The target is a macro domain-containing protein from the DPANN group of archaea, with this sequence: MRQKNRIQIKYTTGFAIGKKVDTVINSANGFLLLGTSGAGRIRELSPGMTSKEKKEYKRLLDKLPRRIKNDYLRVYVEHGWTPTYAQLSGLRILTKHKYNKFRRGDAVLDKEWSKKDRRNLIHAVCMSYKLSIQTSHRLPATPNTIRRALRKALNIAAKLKSKSIALPVFCARKTYGVTPMTSLNTILSVIKEFNNSSIEKVIICFDNKVTKALLKHL

The starting design is a 93-residue minibinder: YYRYRYSSRRGRRFFRRLKRALARAAYRFLRRRNPRGYDRRLARRAYRAFKKAKSIRQLFRIAKSAEFFSGGPDSRFVKKILRRIFRFRRRFR

Predicted complex (target, then binder):
């Protein structure tokens, strides 16, 4: 009989989607637009779309509120991003969801973000936008929104019998509403709630070495 | 400090003029294709994106993105961008 153990926590650089784990948690906005950083890497690692899938993408995009549809076009073209299968998967989830918007504190499973990658993907929504994907509509992250979103994401992962998880330091920028340390402390607090679950290891990923160095001193 | 960046300065002026020329050409091309709801907005967004681009690599990425959203069989859009780059370089030296 195995004794129940504390979850092993590892710290590393790079993106969560690049780690060899059962489940990856993405820092998502409520409209599931795969933007920069970790979400951008998920978009890049997913394959391109077939012609049939591109038609579906455009049809689903047309179901969104006009302002959000226009924001998708604006954000993608302005950054020179091309949608991939991962963004189609995001649109499939979004268009089936009530009001076509996830709220801060939500999490949702994305099993089909890639055609061949078997890792589960969970979108955790810690920050979002009100009516348009732009700065003036930003709804900031707080310790409470991070806690609620991560709790839901880890509950999904535990129900999937995940043993290993990779996640970023959510919304760790002043412009998103929290400091890196506040986000990390909140994350660590929530992880403790899952010590008696299937989860054995959590890899916390930093998007720059300066953030990691600061946390090592603390 | 020593000055070894004269070609860099010329390169930056060349790049600014190139992206302005591409922005105008892309706008006209995408605007002419007006059978779909995206075309007018796409033309405006591509224009702004080309003007704000920071590298030739980004110019190609913007062209590819705009081609995806163009709504029609416009495989020629990236090709037209390449031709514009070539013509602009010949005029600028």
């Amino acid at each position: 009989m195995r004794q129940k153990n504390r979850i092993q926590i590892k710290y590393t650089t790079g993106f969560a989607i690049g780690k060899k784990v059962d489940t990856v948690i993405n820092s998502a906005n409520g409209f599931l637009l795969l933007g920069t950083s970790g979400a951008g890497r998920i978009r890049e690692l997913s394959p391109g779309m077939t012609s049939k899938e591109k038609k579906e993408y455009k049809r689903l995009l047309d179901k969104l509120p006009r302002r959000i549809k226009n924001d998708y076009l604006r954000v993608y073209v302005e950054h020179g991003w091309t949608p991939t299968y991962a963004q189609l998967s995001g649109l499939r989830i979004l268009t089936k969801h009530k009001y076509n918007k996830f709220r801060r504190g939500d999490a949702v499973l994305d099993k089909e973000w890639s055609k061949k990658d078997r890792r589960n993907l969970i979108h955790a929504v810690c920050m979002s936008y009100k009516l348009s994907i732009q700065t003036s509509h930003r709804l900031p992250a707080t310790p409470n929104t991070i806690r609620r979103a991560l709790r839901k994401a880890l509950n999904i992962a535990a129900k999937l019998k995940s043993k290993s998880i990779a996640l970023p330091v959510f919304c760790a920028r002043k412009t998103y509403g929290v400091t890196p340390m506040t986000s990390l402390n909140t994350i660590l607090s929530v992880i403790k709630e899952f010590n008696n679950s299937s989860i054995e290891k959590v890899i916390i990923c930093f998007d720059n070495k300066v953030t990691k160095a600061l946390l090592k001193h603390l | 400090y020593y000055r070894y960046r004269y070609s860099s300065r010329r390169g930056r002026r060349f790049f600014r003029r190139l992206k302005r020329a591409l922005a105008r050409a892309a706008y006209r091309f995408l605007r002419r294709r007006n059978p779909r709801g995206y075309d007018r907005r796409l033309a405006r967004r591509a224009y702004r994106a080309f003007k704000k681009a920071k590298s030739i690599r980004q110019l190609f990425r913007i062209a590819k993105s705009a081609e995806f959203f163009s709504g029609g069989p416009d495989s020629r859009f990236v090709k037209k961008i390449l031709r514009r780059i070539f013509r602009f370089r010949r005029r600028f030296r």

The site is a largely helical patch of the target. It includes nonpolar Y57, L73, Y76 and V77, charged K69, R74 and E78, and a loop running from G80 to P83. The binder meets it with its second and third helices. All structures here are computed, and effects on binding are estimated from them rather than measured. Each mutant is compared with the template, the best design so far.

Problem. In helix 2 of the binder, Y38 rests against the target's K69 and L73, and R41 against its N70. What do Y38H and R41I do together?

Solution. The prediction is essentially unchanged. H38 and I41 touch the same partners as before, which suggests that neither original side chain is specifically required.

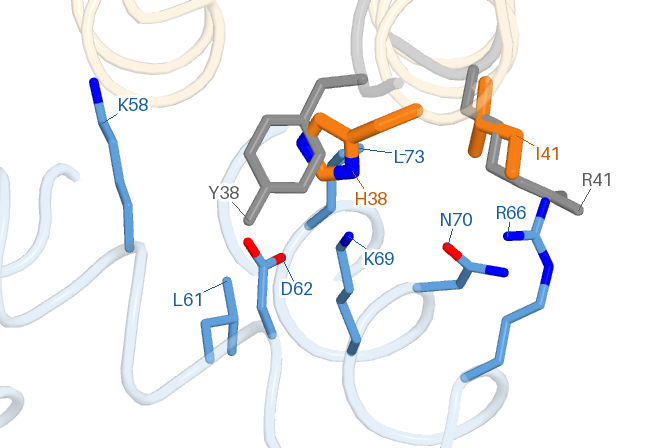
Y38H and R41I near the target's K69, N70 and L73, with old side chains gray, new ones orange and target residues blue. Only one of the repeated predictions is pictured each time, with dashes for its possible hydrogen bonds; some don't hold up in repeat predictions, and the text doesn't count them.

Problem. The binder's L42 shares the target's L73 with Y38. How does a mutant with Y38E and L42F fare?

Solution. It ranks far lower. E38 leaves K69 and L73 for a salt bridge with the target's R66, while F42 lies against L73 and V77. The binder's R41, R45 and A49 all lose contacts, so helix 2 may sit less well, though either replacement could be responsible.

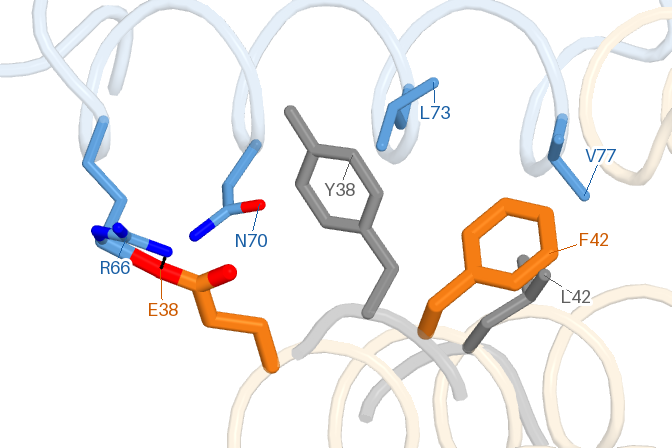
Y38E and L42F near the target's R66, L73 and V77, with the old binder laid onto the new pose.

Problem. A23, in the binder's first helix, has no lasting contact with the target. Does A23M matter?

Solution. The replacement is expected to help, and this mutant becomes the template. M23 makes no lasting contact either, so the contacts do not explain the gain. An effect on the binder's own fold is one possibility.

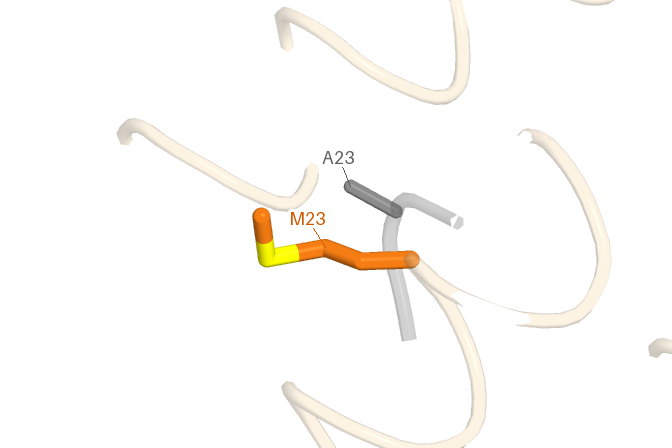
A23M, with no target residue close enough to be drawn.

Problem. The binder's R41 now hydrogen-bonds to the target's N70 and lies near the like charge of its R66. The binder's K64 only grazes the target's T82. What follows from R41V with K64E?

Solution. This mutant comes out behind in the prediction. V41 trades N70 for L73, and E64 still grazes T82. Valine may be too short to reach N70, as isoleucine could, but the charge reversal at 64 may also contribute.

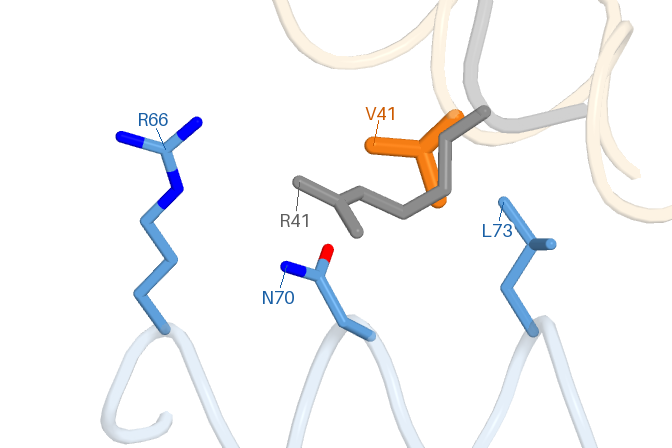
R41V with the target's R66, N70 and L73.

Problem. The binder's R45 lies against the target's R74 and V77 and forms a salt bridge with E78. In helix 3, R61 rests on the target's G80 and hydrogen-bonds to its backbone. What about R45Y with R61H?

Solution. The rank hardly moves. Y45 spreads over L73, R74, V77 and E78, and H61 stays on G80 without the hydrogen bond. Broader packing and relief from the repulsion of R74 may offset the lost polar interactions.

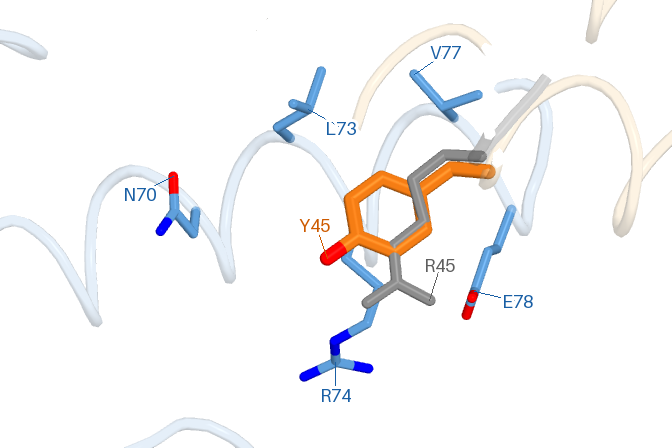
R45Y with the target's L73, R74, V77 and E78.

Problem. The binder's F68 nestles among the target's M49, K54, Y57, T82 and P83, and its backbone hydrogen-bonds to the target's K58. What does F68Y do?

Solution. The mutant is expected to be a much weaker binder. Y68 keeps most of those neighbours but loses Y57 and the bond to K58. Tyrosine adds only a hydroxyl, so this largely nonpolar pocket probably accommodates a polar ring tip poorly.

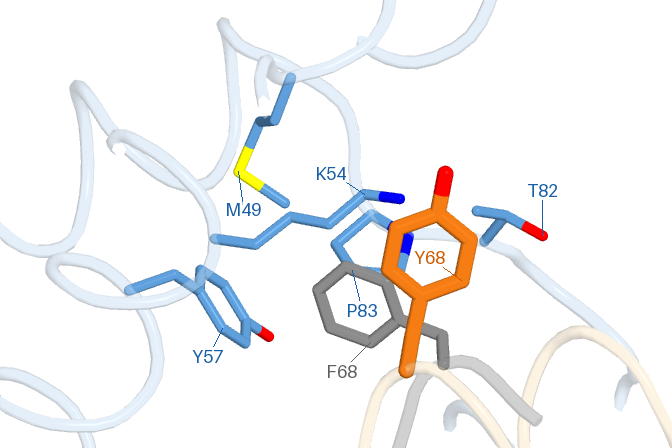
F68Y among the target's M49, K54, Y57, T82 and P83.

Problem. The binder's I62 just brushes the target's V77 and G80. How does I62V compare?

Solution. It ranks level with the template. V62 brushes the same residues, so the missing methyl group apparently contributes little.

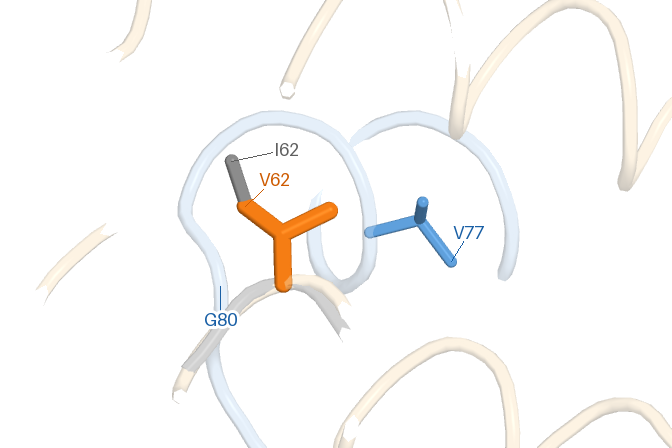
I62V beside the target's V77 and G80.

Problem. The binder's S65 hydrogen-bonds to the backbone of the target's Y76 and W81. Like R61, it also rests on G80. What happens with R61Q and S65T?

Solution. The pair is expected to hurt badly. T65 presses against Y76, V77 and W81 but keeps only the bond to W81, while Q61 touches G80 without bonding to it. An earlier mutant lost that G80 bond with little effect, so crowding by threonine's extra methyl is a plausible, unproven cause.

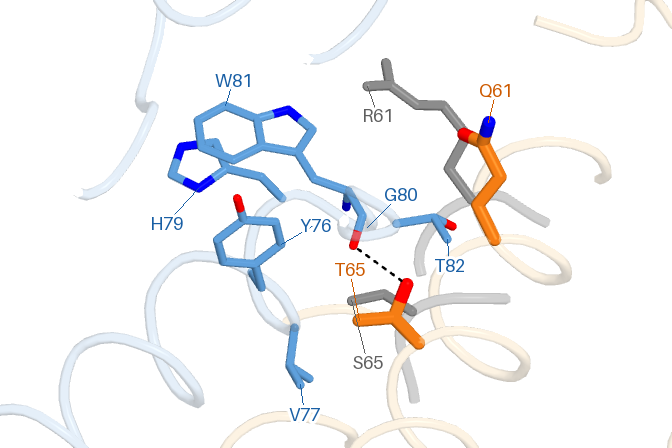
S65T and R61Q beside the target's Y76, V77, G80 and W81.

Problem. The binder's Q58 hydrogen-bonds to the backbone of the target's H79. What is the effect of Q58K?

Solution. The prediction shows no real difference. The lysine makes the same bond, probably because a backbone carbonyl can accept a hydrogen from either an amide or an amine.

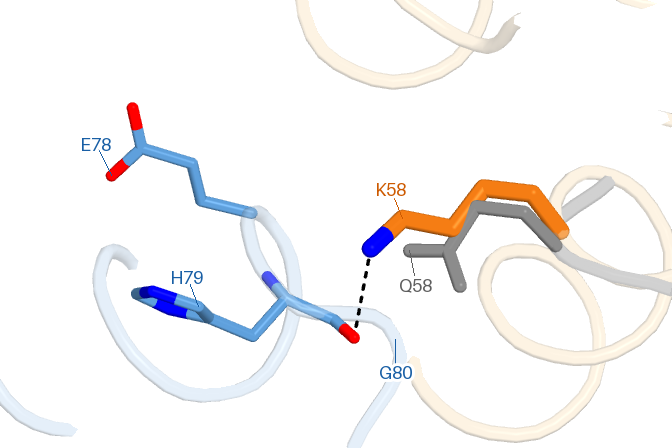
Q58K near the target's E78, H79 and G80.

Problem. The binder's Y38 still covers the target's K69 and L73. How does Y38T perform?

Solution. Its rank is about the same. T38 only skims L73, while the binder's F69 picks up the target's Y57. A ring at 38 therefore seems dispensable.

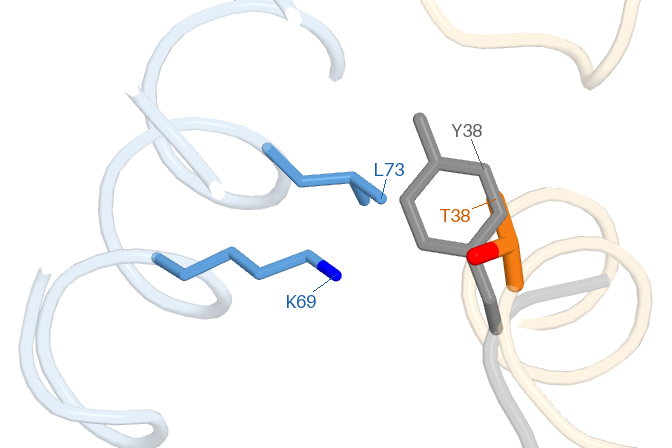
Y38T with the target's K69 and L73.

Problem. The binder's R45 pairs with the target's E78, and F68 occupies the pocket by the target's Y57 and P83. What do R45K and F68L do together?

Solution. This mutant falls far behind in the prediction, and its placement on the target is too uncertain to read contacts from. Since a mutant with tyrosine at 45 held its rank, a poor fit of leucine in the pocket is a reasonable guess, but the replacements are not tested separately.

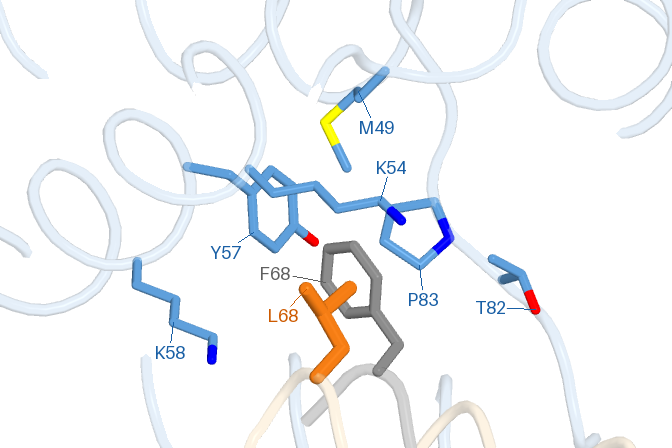
F68L with the target's M49, K54, Y57, T82 and P83.

Problem. The binder's Y38 lies on the target's K69 and L73, and further along helix 2, A49 now touches the target's E78. What comes of Y38W with A49G?

Solution. The mutant ranks higher and becomes the template, carrying M23 with it. W38 keeps the same partners, and G49 barely reaches E78. The binder's R45 and R48 now pack against E78, and its I62 against G80. The broader ring may cover L73 better, or glycine may let the helices settle closer; neither can be credited alone.

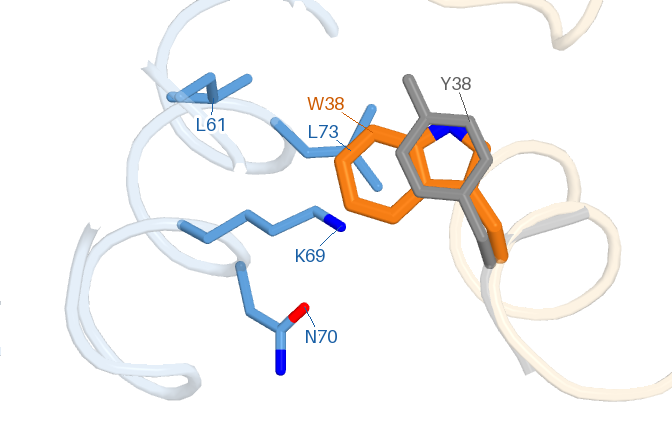
Y38W with the target's L61, K69, N70 and L73.

Problem. In this template, the binder's R48 leans on the target's E78, and I62 on its G80. How do R48Y and I62L fare?

Solution. Weaker binding is expected. Y48 has no lasting target contact. L62 stays on G80, but the binder's R61 loses G80 and its S65 loses V77. Either the missing contact at 48 or a nudge to helix 3 from the differently branched leucine could account for this.

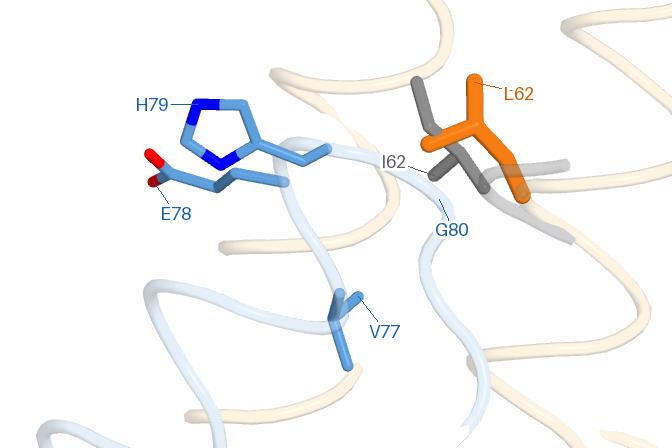
I62L near the target's V77, E78, H79 and G80.

Problem. With the binder's I62 now resting on the target's G80, what does I62V do in this template?

Solution. Again the rank is much the same. V62 only lightly touches V77, E78 and G80, so close packing here appears to be optional.

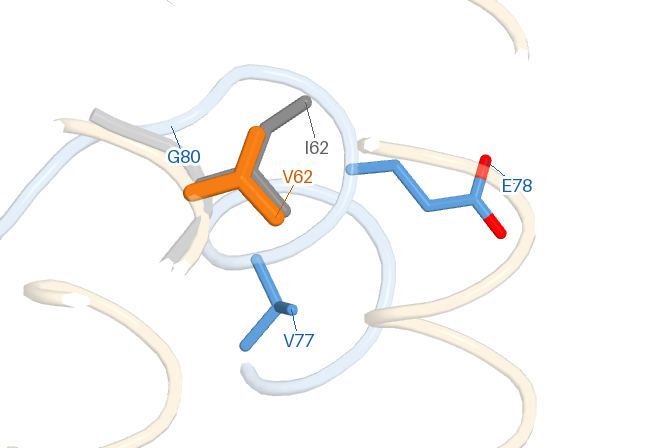
I62V with the target's V77, E78 and G80.

Problem. The binder's R48 contacts the target's E78, while S65 sits against V77 and G80 and bonds to the backbone of Y76 and W81. What about R48M with S65R?

Solution. A large drop in binding is predicted. M48 keeps E78. R65 reaches along the target's loop to P83 and hydrogen-bonds to W81 and T82, but gives up the bond to Y76, while the binder's F68 loses T82. The threonine mutant shows those same losses, which suggests that larger residues crowd this spot, although both mutants carry a second replacement.

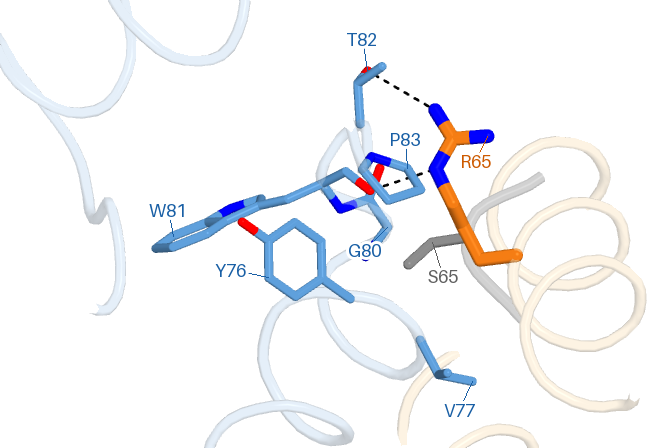
S65R with the target's Y76, V77, G80, W81, T82 and P83.

Problem. The binder's Q58 bonds to the backbone of the target's H79, and A66 lies just within reach of the target's V77. What results from Q58R and A66K?

Solution. The mutant ranks much lower, and no reliable arrangement of the complex emerges. Lysine at 58 is tolerated, so positive charge there is an unlikely cause. A long side chain at 66, between S65 and F69, may not fit, but this remains conjecture.

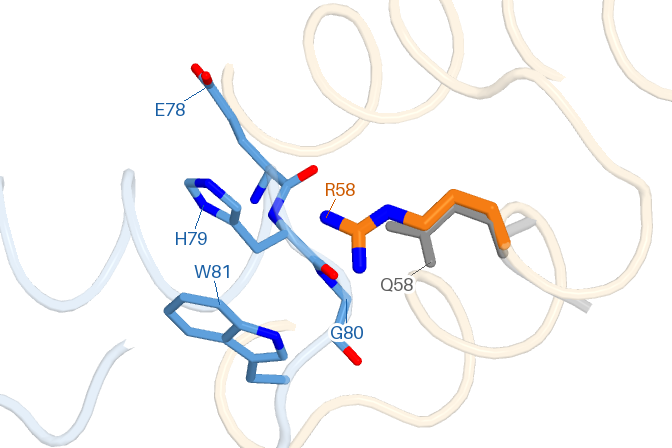
Q58R near the target's H79 and G80, with the mutant laid onto the earlier design's pose.

Problem. The binder's R48 touches the target's E78, and F68 fills the pocket lined by the target's M49, K54, Y57, T82 and P83. How do R48E and F68M compare with the template?

Solution. They come out about even in the prediction. E48 still touches E78 despite the like charge. M68 loses T82 and the backbone bond to the target's K58 but keeps the other neighbours, including Y57, which tyrosine does not. Flexible, nonpolar methionine can probably adapt to the pocket.

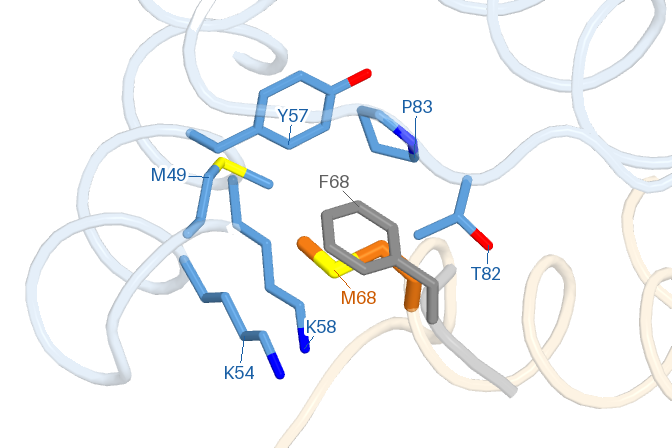
F68M with the target's M49, K54, Y57, K58, T82 and P83.

The best design overall carries A23M, Y38W and A49G. It ranks far higher than the starting design, and its interface is predicted with confidence. Its sequence is: YYRYRYSSRRGRRFFRRLKRALMRAAYRFLRRRNPRGWDRRLARRAYRGFKKAKSIRQLFRIAKSAEFFSGGPDSRFVKKILRRIFRFRRRFR

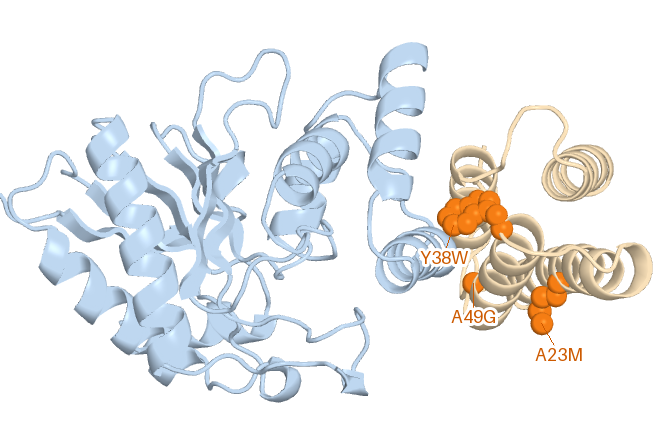
The whole final complex, with the target pale blue, the binder pale orange and side chains that differ from the start as orange spheres.

For this target, the predictions favor an interface centred on the binder's helix 3. Position 68 wants a nonpolar side chain that reaches the target's M49, Y57 and P83: phenylalanine, or possibly methionine. Beside it, F69 covers the target's Y57, L73, Y76, V77 and P83, though it is never varied. Position 65 appears to want a small serine that bonds to the backbone of the target's Y76 and W81.

Helix 2 is more permissive. The favored combination is tryptophan at 38 over the target's K69 and L73, glycine at 49, and arginines at 41, 45 and 48 facing the target's N70 and E78. Away from the interface, methionine is preferred to alanine at 23. Elsewhere, lysine can serve at 58 and valine at 62.

The clearest thing to avoid is tyrosine at 68. Larger residues at 65, leucine at 68, lysine at 66, and glutamate at 38 combined with phenylalanine at 42 are also suspect, although the evidence against them comes only from paired replacements.